Reading an Antibody Interface Through Single Substitutions

The target is the plasmid stabilisation system protein of Methylomusa anaerophila, or possibly one domain of it, and the binder is an antibody Fv, a heavy-chain variable domain paired with a light-chain one. The structures and the outcomes below are all computed, a model's judgement of each interface, and nothing here has been measured. Residues are numbered sequentially along each chain.

Target sequence: MVRYKLLIRKGALRQLESIVDYIAQDRPQVAQLQADKILDTIQLLDEFPFMGPITRDPKLAKKNYRVLPVEEYLVLYLINEDEDTVIVERILSAKQYSYYL

Starting design: VH: EVQLQESGPSLVKPSQTLSLTCSVTGDSILGVYWSWIRKFPGNKLEYMGYIFSERNIHYHPSLKSRISITRDTSKNQHYLQLSSVTTEDTATYYCANNNYGYWGEGTLVTVSA VL: DIVLTQSPATLSVTPGDSVSLSCRASQSVDIFLHWYQQKSHESPRLLIKYATTLMSGIPSRFSGSGSGTDFTLSINSVETEDFGMYFCQQSSSGVWTFGGGTKLEIK

Computed backbone of the complex, before any changes:
């Protein structure tokens, strides 16, 4: 079984921080739980890199972007099969970006 | 695999400021909550505080007047400063990532005249 | 501060025994209770987060249960590598606290 390396872009990390900061304003213990759910789902990509379908956005689909929903959020990522690496590009609100699904 | 390493002085005099650095290396899957924990003689563990972002920092109330936790994301480093130390601050200090439960090796800091 | 009380303080067992470690909180922590293992001369390792979620790479003989104030870490068929200290930790309040630990030792 091939284990993929996981890379999270700095921009995606900033997006996750913004999500957590927003939740933490009212519900700080829930903020960490939400971050953990997103990161745990990303962690599954080391074994199951293809579990997210190709996005429905035509421009991103042409570049083989995949989308993985996590509750109210989604993870947009790429797979570099030559280097056995998953690259998380964005972490977004599923409500605002539902058309990617 | 992520590795965390604490660095700083092992001996600090009372009333001085203890300054420690946590360096994070290895594979790049990073969590968002970084913390400082200390273990006292006798196996008692204390969460000193944690940082997610510069707008989201939390400290143990008993330490709030003398603790500072900061980070430099460009260096993958987190910092602890604890001012006005006493011999009661003698402990092994750990940095940790709370999302995945990775802790550093720990560094013993002795506060002694 | 929320006080976490772990019992027993020491648990002496033979490899192959099944054991349960208790953690009780002074007030409800909902599901925000986590379990760590620390072997001699090693850093702590997260076993279970949010009461029941087994961390990746942790053997399936470990499990967690409970919510609110009463929590249990179970080890089905203890192996020699499992001996060491076990701590619970809560993240329900802004002040995160640890229990006093349970030492799991060979009989």
């Amino acid at each position: 079984m091939v284990r993929y390396k996981l890379l999270i872009r700095k921009g995606a990390l900033r997006q996750l921080e913004s999500i957590v900061d927003y939740i933490a304003q009212d519900r700080p213990q829930v903020a960490q739980l939400q971050a953990d759910k997103i990161l745990d789902t990303i962690q599954l990509l080391d074994e199951f890199p293809f579990m997210g379908p190709i996005t429905r956005d035509p421009k991103l689909a042409k570049k083989n972007y995949r989308v993985l929903p996590v509750e109210e959020y989604l993870v947009l990522y790429l797979i570099n099969e030559d280097e056995d690496t998953v690259i998380v590009e964005r972490i977004l609100s599923a409500k605002q970006y539902s058309y990617y699904l | 695999e992520v590795q965390l390493q604490e660095s700083g002085p092992s001996l600090v005099k009372p009333s001085q400021t203890l300054s420690l650095t946590c360096s994070v290396t290895g594979d790049s899957i990073l969590g968002v909550y970084w913390s400082w924990i200390r273990k006292f003689p006798g196996n008692k563990l204390e969460y000193m505080g944690y940082i997610f972002s510069e707008r989201n920092i939390h400290y143990h109330p008993s330490l709030k007047s003398r603790i500072s936790i900061t980070r430099d994301t460009s260096k993958n480093q987190h910092y602890l400063q604890l001012s006005s130390v006493t011999t009661e601050d003698t402990a092994t200090y750990y940095c940790a990532n709370n999302n995945y439960g990775y802790w550093g090796e720990g560094t013993l800091v002795t506060v002694s005249a | 501060d929320i006080v976490l009380t772990q019992s027993p303080a020491t648990l002496s067992v033979t490899p192959g025994d099944s054991v349960s470690l208790s953690c009780r909180a002074s007030q409800s922590v909902d599901i925000f209770l986590h379990w760590y293992q620390q072997k001699s001369h090693e850093s702590p390792r997260l076993l279970i987060k949010y009461a029941t979620t087994l961390m990746s790479g942790i053997p399936s003989r470990f499990s967690g249960s409970g919510s609110g104030t009463d929590f249990t870490l179970s080890i089905n068929s203890v192996e020699t590598e499992d001996f060491g200290m076990y701590f619970c930790q809560q993240s329900s309040s802004g002040v995160w606290t640890f229990g006093g630990g349970t030492k799991l030792e060979i009989k």

The starting design sits across helices of the target. The heavy chain covers one side of the site, where Phe52 rests against target Glu17, Val20 and Asp21, Ser53 hydrogen-bonds to Asp21, and Arg71 forms a salt bridge with Glu17. Heavy-chain Tyr33 lies over target Val20 and Gln32, near the middle. The light chain covers the other side: Phe32 packs against target Gln29 and Leu33, Tyr50 against Leu33 and Asp36, Trp96 against Gln32, and Lys49 pairs with the acidic Asp36 and Asp40. Heavy-chain Asn99 and Tyr100 reach target Leu39. This design is the first parent. Each variant is compared with the parent of the moment, and a substitution is kept only if the variant is predicted to do better.

The light-chain Tyr50→His variant should, by the model's estimate, bind the target less avidly than the parent, which therefore stands. Residue 50 is in CDR-L2. The parent's tyrosine packs against target Leu33 and Asp36 and hydrogen-bonds both to Asp36 and to the backbone of Leu33. Histidine keeps the packing and the bond to Asp36 but loses the one to the Leu33 backbone. Its smaller ring may simply fill the site less well.

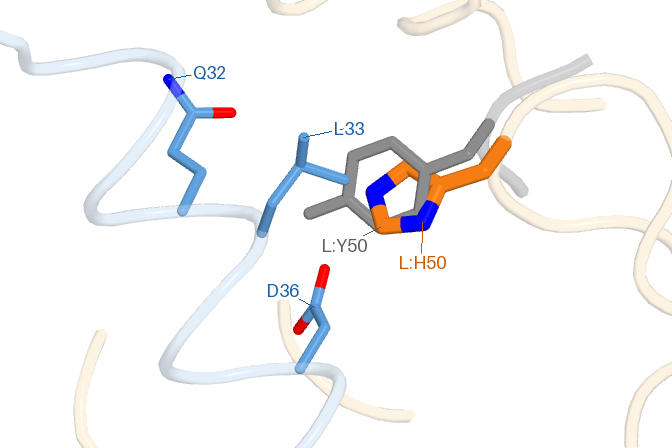
Light-chain Tyr50→His beside target Gln32, Leu33 and Asp36, with the old side chain in gray, the new one in orange and the target's residues in blue. Here and below, any dashes link polar atoms that lie close in one sampled model; the discussion ignores those that don't recur across predictions.

Binding-wise, the light-chain Tyr50→Met variant is predicted to be about unchanged, and the parent stays. Methionine gives up both of tyrosine's hydrogen bonds and its contact with target Asp36, keeping only the packing on Leu33. Elsewhere, heavy-chain Leu30 gains contacts with target Lys10, Leu13 and Arg14, while Ser28 and Asn99 each lose one. A long, flexible, greasy side chain plausibly suits Leu33 well enough to offset the lost polar contacts.

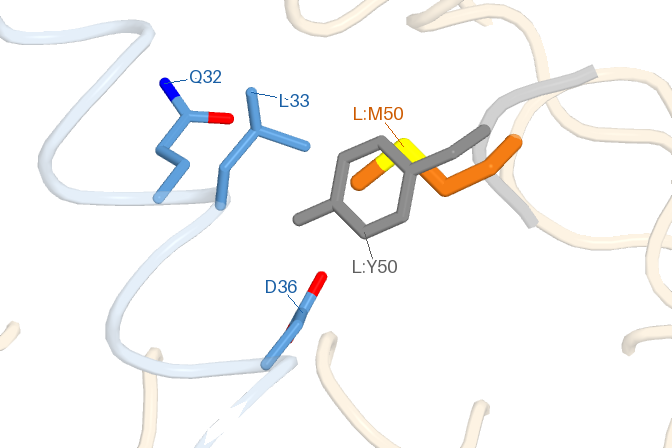
Light-chain Tyr50→Met beside target Gln32, Leu33 and Asp36.

It is heavy-chain Phe52→His whose consequences for binding are reported here: predicted binding worsens greatly, and the substitution is dropped. Phe52, in CDR-H2, packs on target Glu17, Val20 and Asp21. The histidine variant is modelled in a different pose, where residue 52 lies against target Phe48 instead. Histidine is aromatic too, but smaller and more polar, so the likely loss is the greasy bulk that phenylalanine offers Val20.

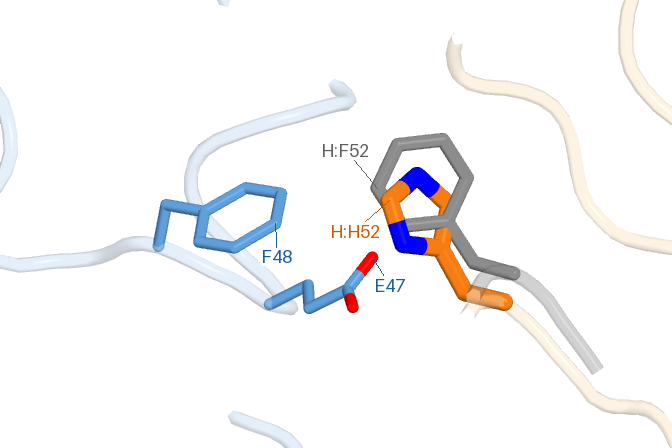
Heavy-chain Phe52→His with target Glu47 and Phe48, the old binder laid onto the new pose.

Tyr33→Phe in the heavy chain, when compared with the parent, produces roughly equivalent predicted binding, so the parent is kept. The two side chains differ only by a hydroxyl group. In CDR-H1, phenylalanine packs on target Val20 and Gln32 just as tyrosine does. Around it, Leu30 picks up target Lys10 and Leu13, the backbone of Gly31 hydrogen-bonds to Glu17, and Ser28 lets go of the Leu6 backbone. The hydroxyl appears dispensable here.

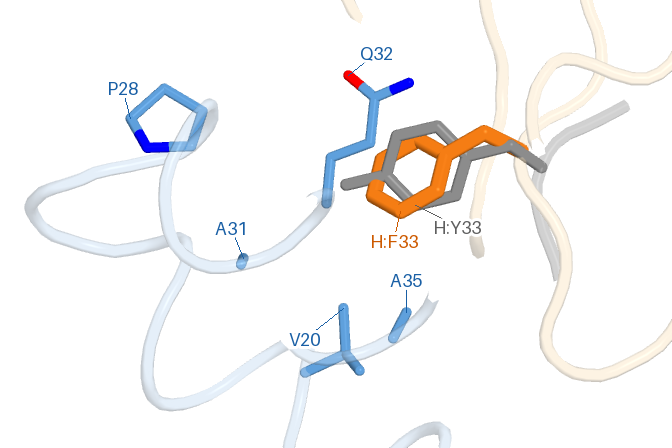
Heavy-chain Tyr33→Phe among target Val20, Pro28, Ala31, Gln32 and Ala35.

The light-chain Ser91→Thr variant should bind the target about as the parent does, according to the prediction, and it is not adopted. Residue 91 belongs to CDR-L3. The serine makes only glancing contact with target Gln29 and Gln32, and the threonine only with Gln29. One extra methyl group at so lightly used a position would be expected to matter little.

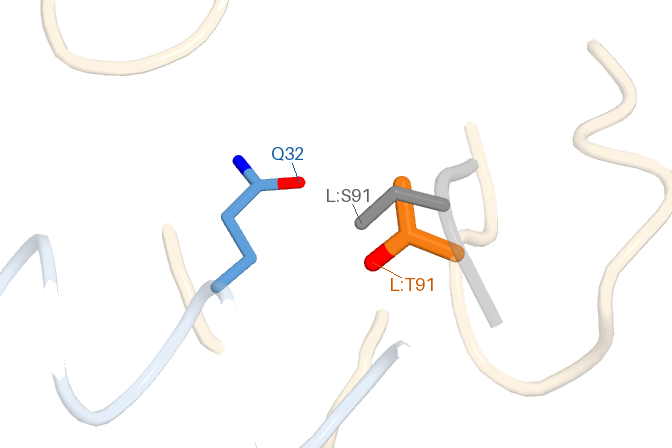
Light-chain Ser91→Thr beside target Gln32.

Binding-wise, the heavy-chain Tyr33→Leu variant is predicted to be about unchanged, leaving the parent in place. Leucine still packs on target Gln32 but no longer on Val20. Two neighbors also lose contacts: Ser28 its hydrogen bond to the Leu6 backbone, and Phe52 its packing on Asp21. Together with the phenylalanine variant, this suggests that the position accepts an uncharged, greasy side chain whether or not it is aromatic.

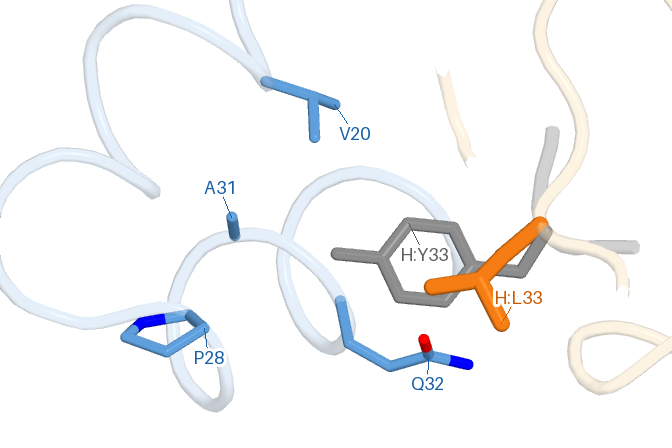
Heavy-chain Tyr33→Leu among target Val20, Pro28, Ala31 and Gln32.

It is heavy-chain Tyr33→Arg whose consequences for binding are reported here: predicted binding worsens by a wide margin, and the parent remains. Arginine packs on target Gln32 and hydrogen-bonds to it, but leaves Val20, and the modelled pose shifts. Leu30 gains target Lys10, Leu13 and Arg14, which evidently does not rescue the variant. A likely reason is that a charged group is costly to bury where tyrosine, phenylalanine and leucine are all accepted.

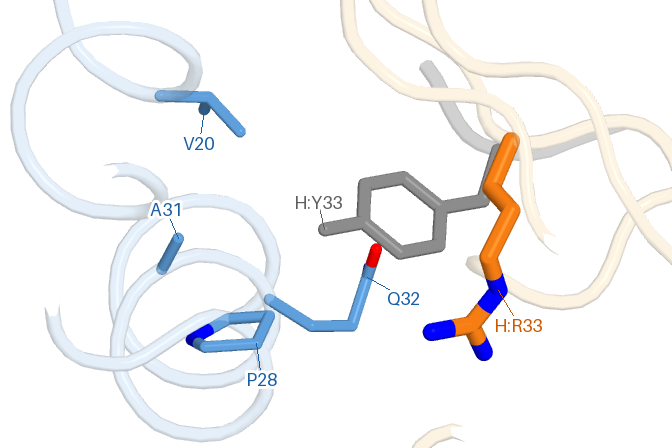
Heavy-chain Tyr33→Arg among target Val20, Pro28, Ala31 and Gln32.

Ile29→Leu in the heavy chain, when compared with the parent, produces predicted binding of much the same strength, and it is not carried forward. Ile29, in CDR-H1, has no lasting contact with the target, and the leucine only grazes target Ile8 and Leu13. Light-chain Tyr50 loses its hydrogen bond to the Leu33 backbone, yet the outcome hardly moves. Exchanging two greasy side chains of equal size at the edge of the site is a mild change.

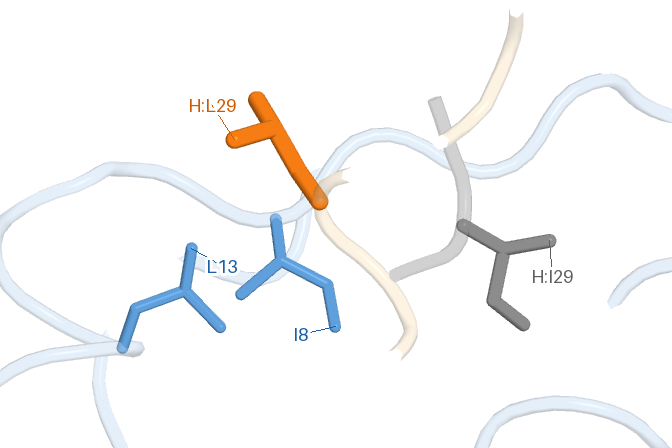
Heavy-chain Ile29→Leu with target Ile8 and Leu13, the old binder laid onto the new pose.

The heavy-chain Ser28→Ala variant should bind the target about as well as the parent, as far as the model can tell, so the parent stays. Ser28, in CDR-H1, hydrogen-bonds to the backbone of target Leu6. Alanine cannot make that bond and has no steady contact of its own. The bond therefore seems to contribute little, which agrees with its absence from several other variants that hold their predicted binding.

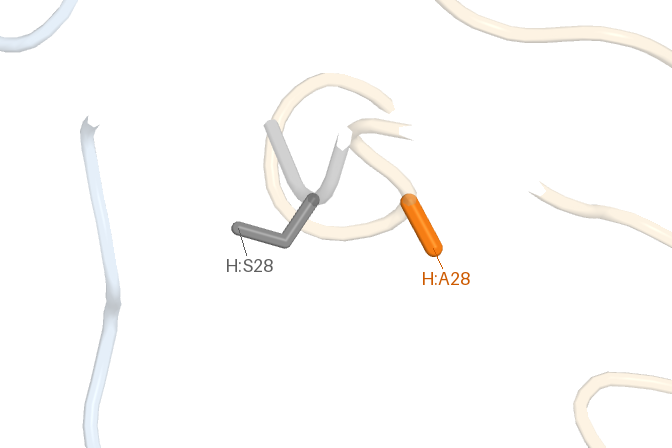
Heavy-chain Ser28→Ala, the old binder laid onto the new pose, with no target residue close enough to be drawn.

Binding-wise, the heavy-chain Phe52→Lys variant is predicted to be severely impaired, and it is set aside. The model does not settle on a trustworthy placement for it, so no new contacts can be read. What is given up is clear enough: phenylalanine's packing on target Glu17, Val20 and Asp21. Lysine could in principle be drawn to the two acids, but the result suggests that charge is no substitute for a greasy ring at this position.

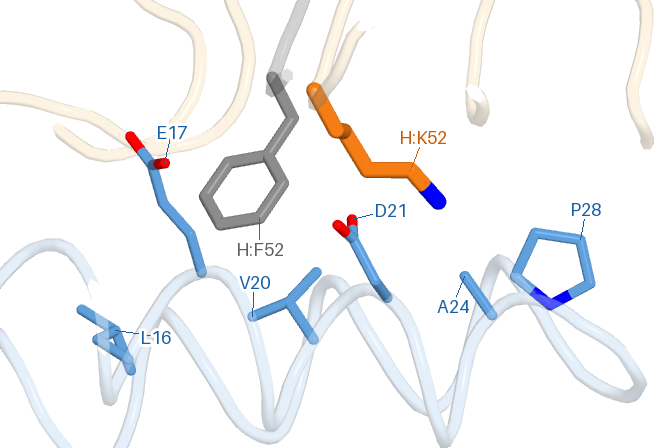
Heavy-chain Phe52→Lys with target Leu16, Glu17, Val20, Asp21, Ala24 and Pro28.

It is heavy-chain Tyr33→Lys whose consequences for binding are reported here: predicted binding worsens greatly, and the parent is unchanged. Like arginine, lysine packs on and hydrogen-bonds to target Gln32 while losing Val20. Phe52 also loses its contact with Asp21, and heavy-chain Arg71 comes close to target Arg14, a like charge. With both basic residues failing, a positive charge looks like the common fault.

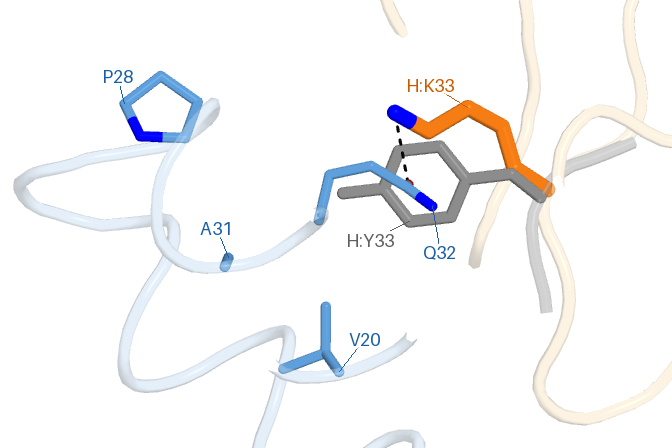
Heavy-chain Tyr33→Lys among target Val20, Pro28, Ala31 and Gln32.

Asn56→Met in the heavy chain, when compared with the parent, produces looser predicted binding, and it is rejected. Asn56, in CDR-H2, lightly touches target Val20, Asp21 and Ala24. Methionine packs more firmly on Ala24, but Phe52 loses its contact with Asp21. The larger side chain may gain its own foothold at the expense of its important neighbor.

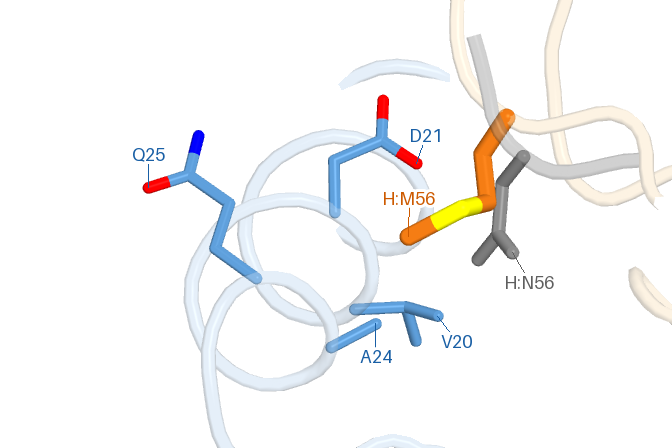
Heavy-chain Asn56→Met with target Val20, Asp21, Ala24 and Gln25.

The heavy-chain Ser53→Asp variant should, on the model's reckoning, bind the target far less avidly than the parent, which is retained. Ser53, in CDR-H2, hydrogen-bonds to target Asp21. No reliable pose emerges for the aspartate, so its contacts are unknown. The probable trouble is repulsion, since the substitution sets a negative charge facing a target surface that already carries Asp21 and Glu17.

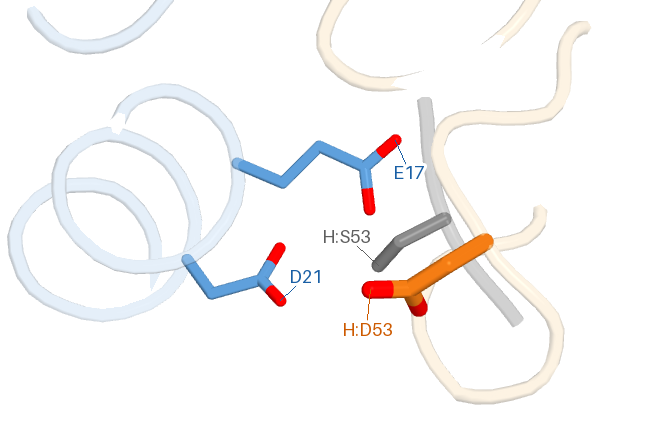
Heavy-chain Ser53→Asp with target Glu17 and Asp21, the variant laid onto the earlier design's pose.

Binding-wise, the light-chain Tyr50→Arg variant is predicted to be about unchanged, so the parent stands. Arginine keeps the packing on target Leu33 and forms a salt bridge with Asp36. Meanwhile light-chain Lys49 loses its salt bridge with Asp40, and heavy-chain Arg71 moves near target Arg14. Arginine is long enough to reach both Leu33 and the acid beside it, and what it gains there may be offset by the losses.

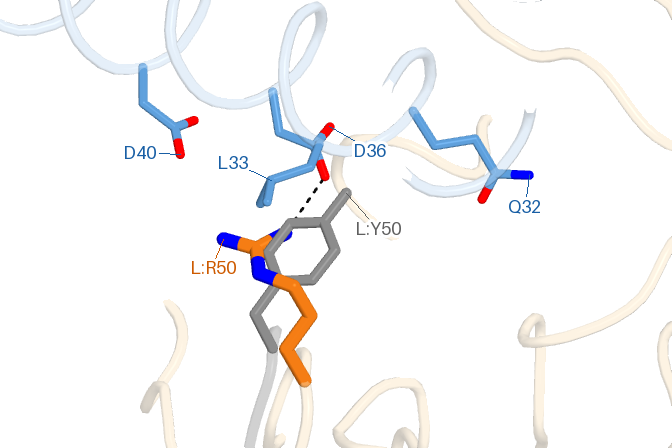
Light-chain Tyr50→Arg with target Gln32, Leu33, Asp36 and Asp40.

It is light-chain Lys49→His whose consequences for binding are reported here: predicted binding improves, and this variant becomes the parent. Residue 49 is a framework position next to CDR-L2. Its lysine forms salt bridges with target Asp36 and Asp40, whereas the histidine only brushes Gln32 and Asp36. Leu30 gains target Lys10 and Leu13, and the Gly31 backbone bonds to Glu17, but the same gains accompany an unimproved variant above. The contacts do not explain this result.

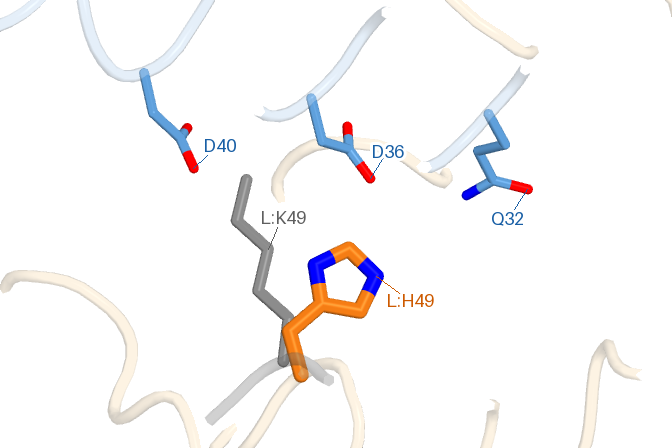
Light-chain Lys49→His with target Gln32, Asp36 and Asp40.

Gly94→Asn in the light chain, when compared with the new parent, produces tighter predicted binding, and it is carried forward alongside His49. Gly94, in CDR-L3, has no side chain to offer and no steady contact with the target. Asparagine packs on target Pro28. The improvement plausibly comes from putting a modest side chain where there was none.

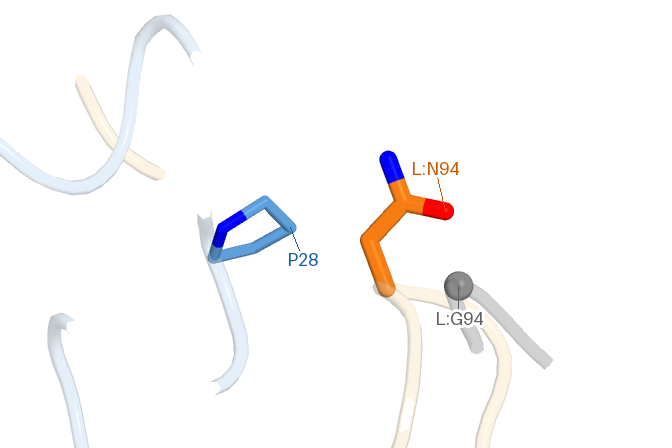
Light-chain Gly94→Asn with target Pro28.

The heavy-chain Tyr100→Asn variant should, the model predicts, bind the target more avidly than the parent, and it becomes the parent in turn. In that parent, Tyr100 of CDR-H3 only skims target Leu39, and the new asparagine has no steady contact at all. Its neighbor Asn99, however, now packs on Leu39 and hydrogen-bonds to Asp40, while the Gly31 backbone loses Glu17. The smaller side chain may leave Asn99 freer to engage.

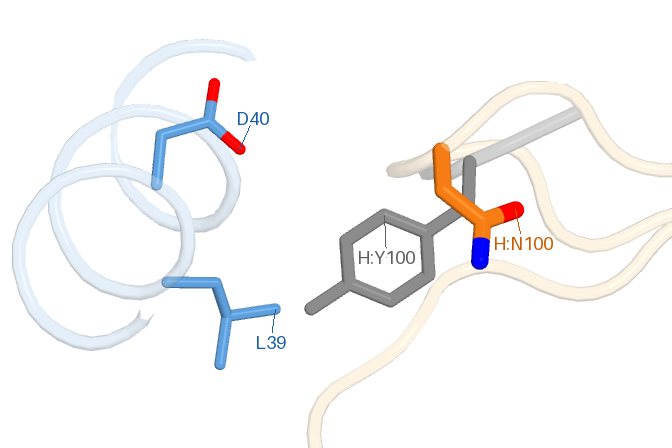
Heavy-chain Tyr100→Asn with target Leu39 and Asp40.

Binding-wise, the light-chain Tyr50→Val variant is predicted to be badly impaired, and the parent is kept. Valine barely reaches target Leu33 and loses tyrosine's packing on Asp36 and its hydrogen bond there. Asn99 loses Leu39 and Asp40, and Trp96 loses Gln32. New hydrogen bonds from Gly31, Asn56 and Asn98 do not compensate. Valine is probably too short for this position.

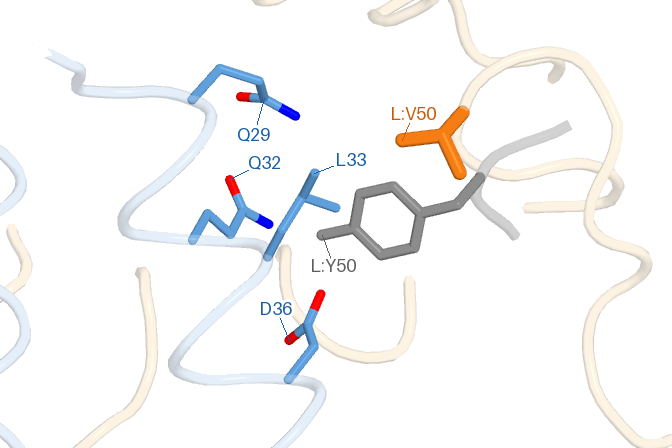
Light-chain Tyr50→Val with target Gln29, Gln32, Leu33 and Asp36.

The best design overall is thus the start with light-chain Lys49→His and Gly94→Asn and heavy-chain Tyr100→Asn, and it is predicted to bind far better than the start.

Final design: VH: EVQLQESGPSLVKPSQTLSLTCSVTGDSILGVYWSWIRKFPGNKLEYMGYIFSERNIHYHPSLKSRISITRDTSKNQHYLQLSSVTTEDTATYYCANNNNGYWGEGTLVTVSA VL: DIVLTQSPATLSVTPGDSVSLSCRASQSVDIFLHWYQQKSHESPRLLIHYATTLMSGIPSRFSGSGSGTDFTLSINSVETEDFGMYFCQQSSSNVWTFGGGTKLEIK

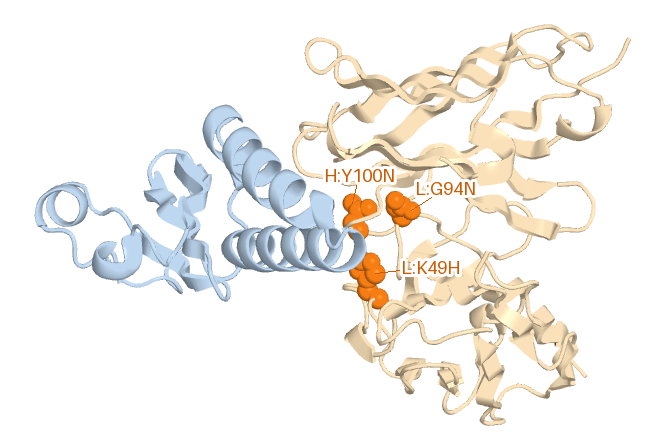
The whole final complex, target in pale blue and binder in pale orange, with the side chains that differ from the start shown as orange spheres.

What this target wants, as far as the predictions go, is a greasy center with well-chosen polar contacts around it. Heavy-chain position 52 carries much of the interface and favors phenylalanine against target Glu17, Val20 and Asp21; histidine and lysine both fail there. Heavy-chain position 33 favors an uncharged, largely greasy side chain, whether tyrosine, phenylalanine or leucine, and a positive charge should be avoided. At heavy-chain position 53, a small serine beside Asp21 is favored over a negative charge, and at position 56 asparagine is favored over bulky methionine. Light-chain position 50 favors reach: tyrosine, methionine and arginine come out level, while the shorter histidine and valine do worse, though valine was tried in a later parent. Asparagine is favored at light-chain position 94, against Pro28, and at heavy-chain position 100, beside an Asn99 that holds Leu39 and Asp40. Histidine is favored over lysine at light-chain position 49 for reasons the contacts leave open, a reminder that a visible salt bridge is not always worth keeping. Heavy-chain positions 28 and 29 and light-chain position 91 tolerate the mild changes tried, and so offer little leverage through those changes.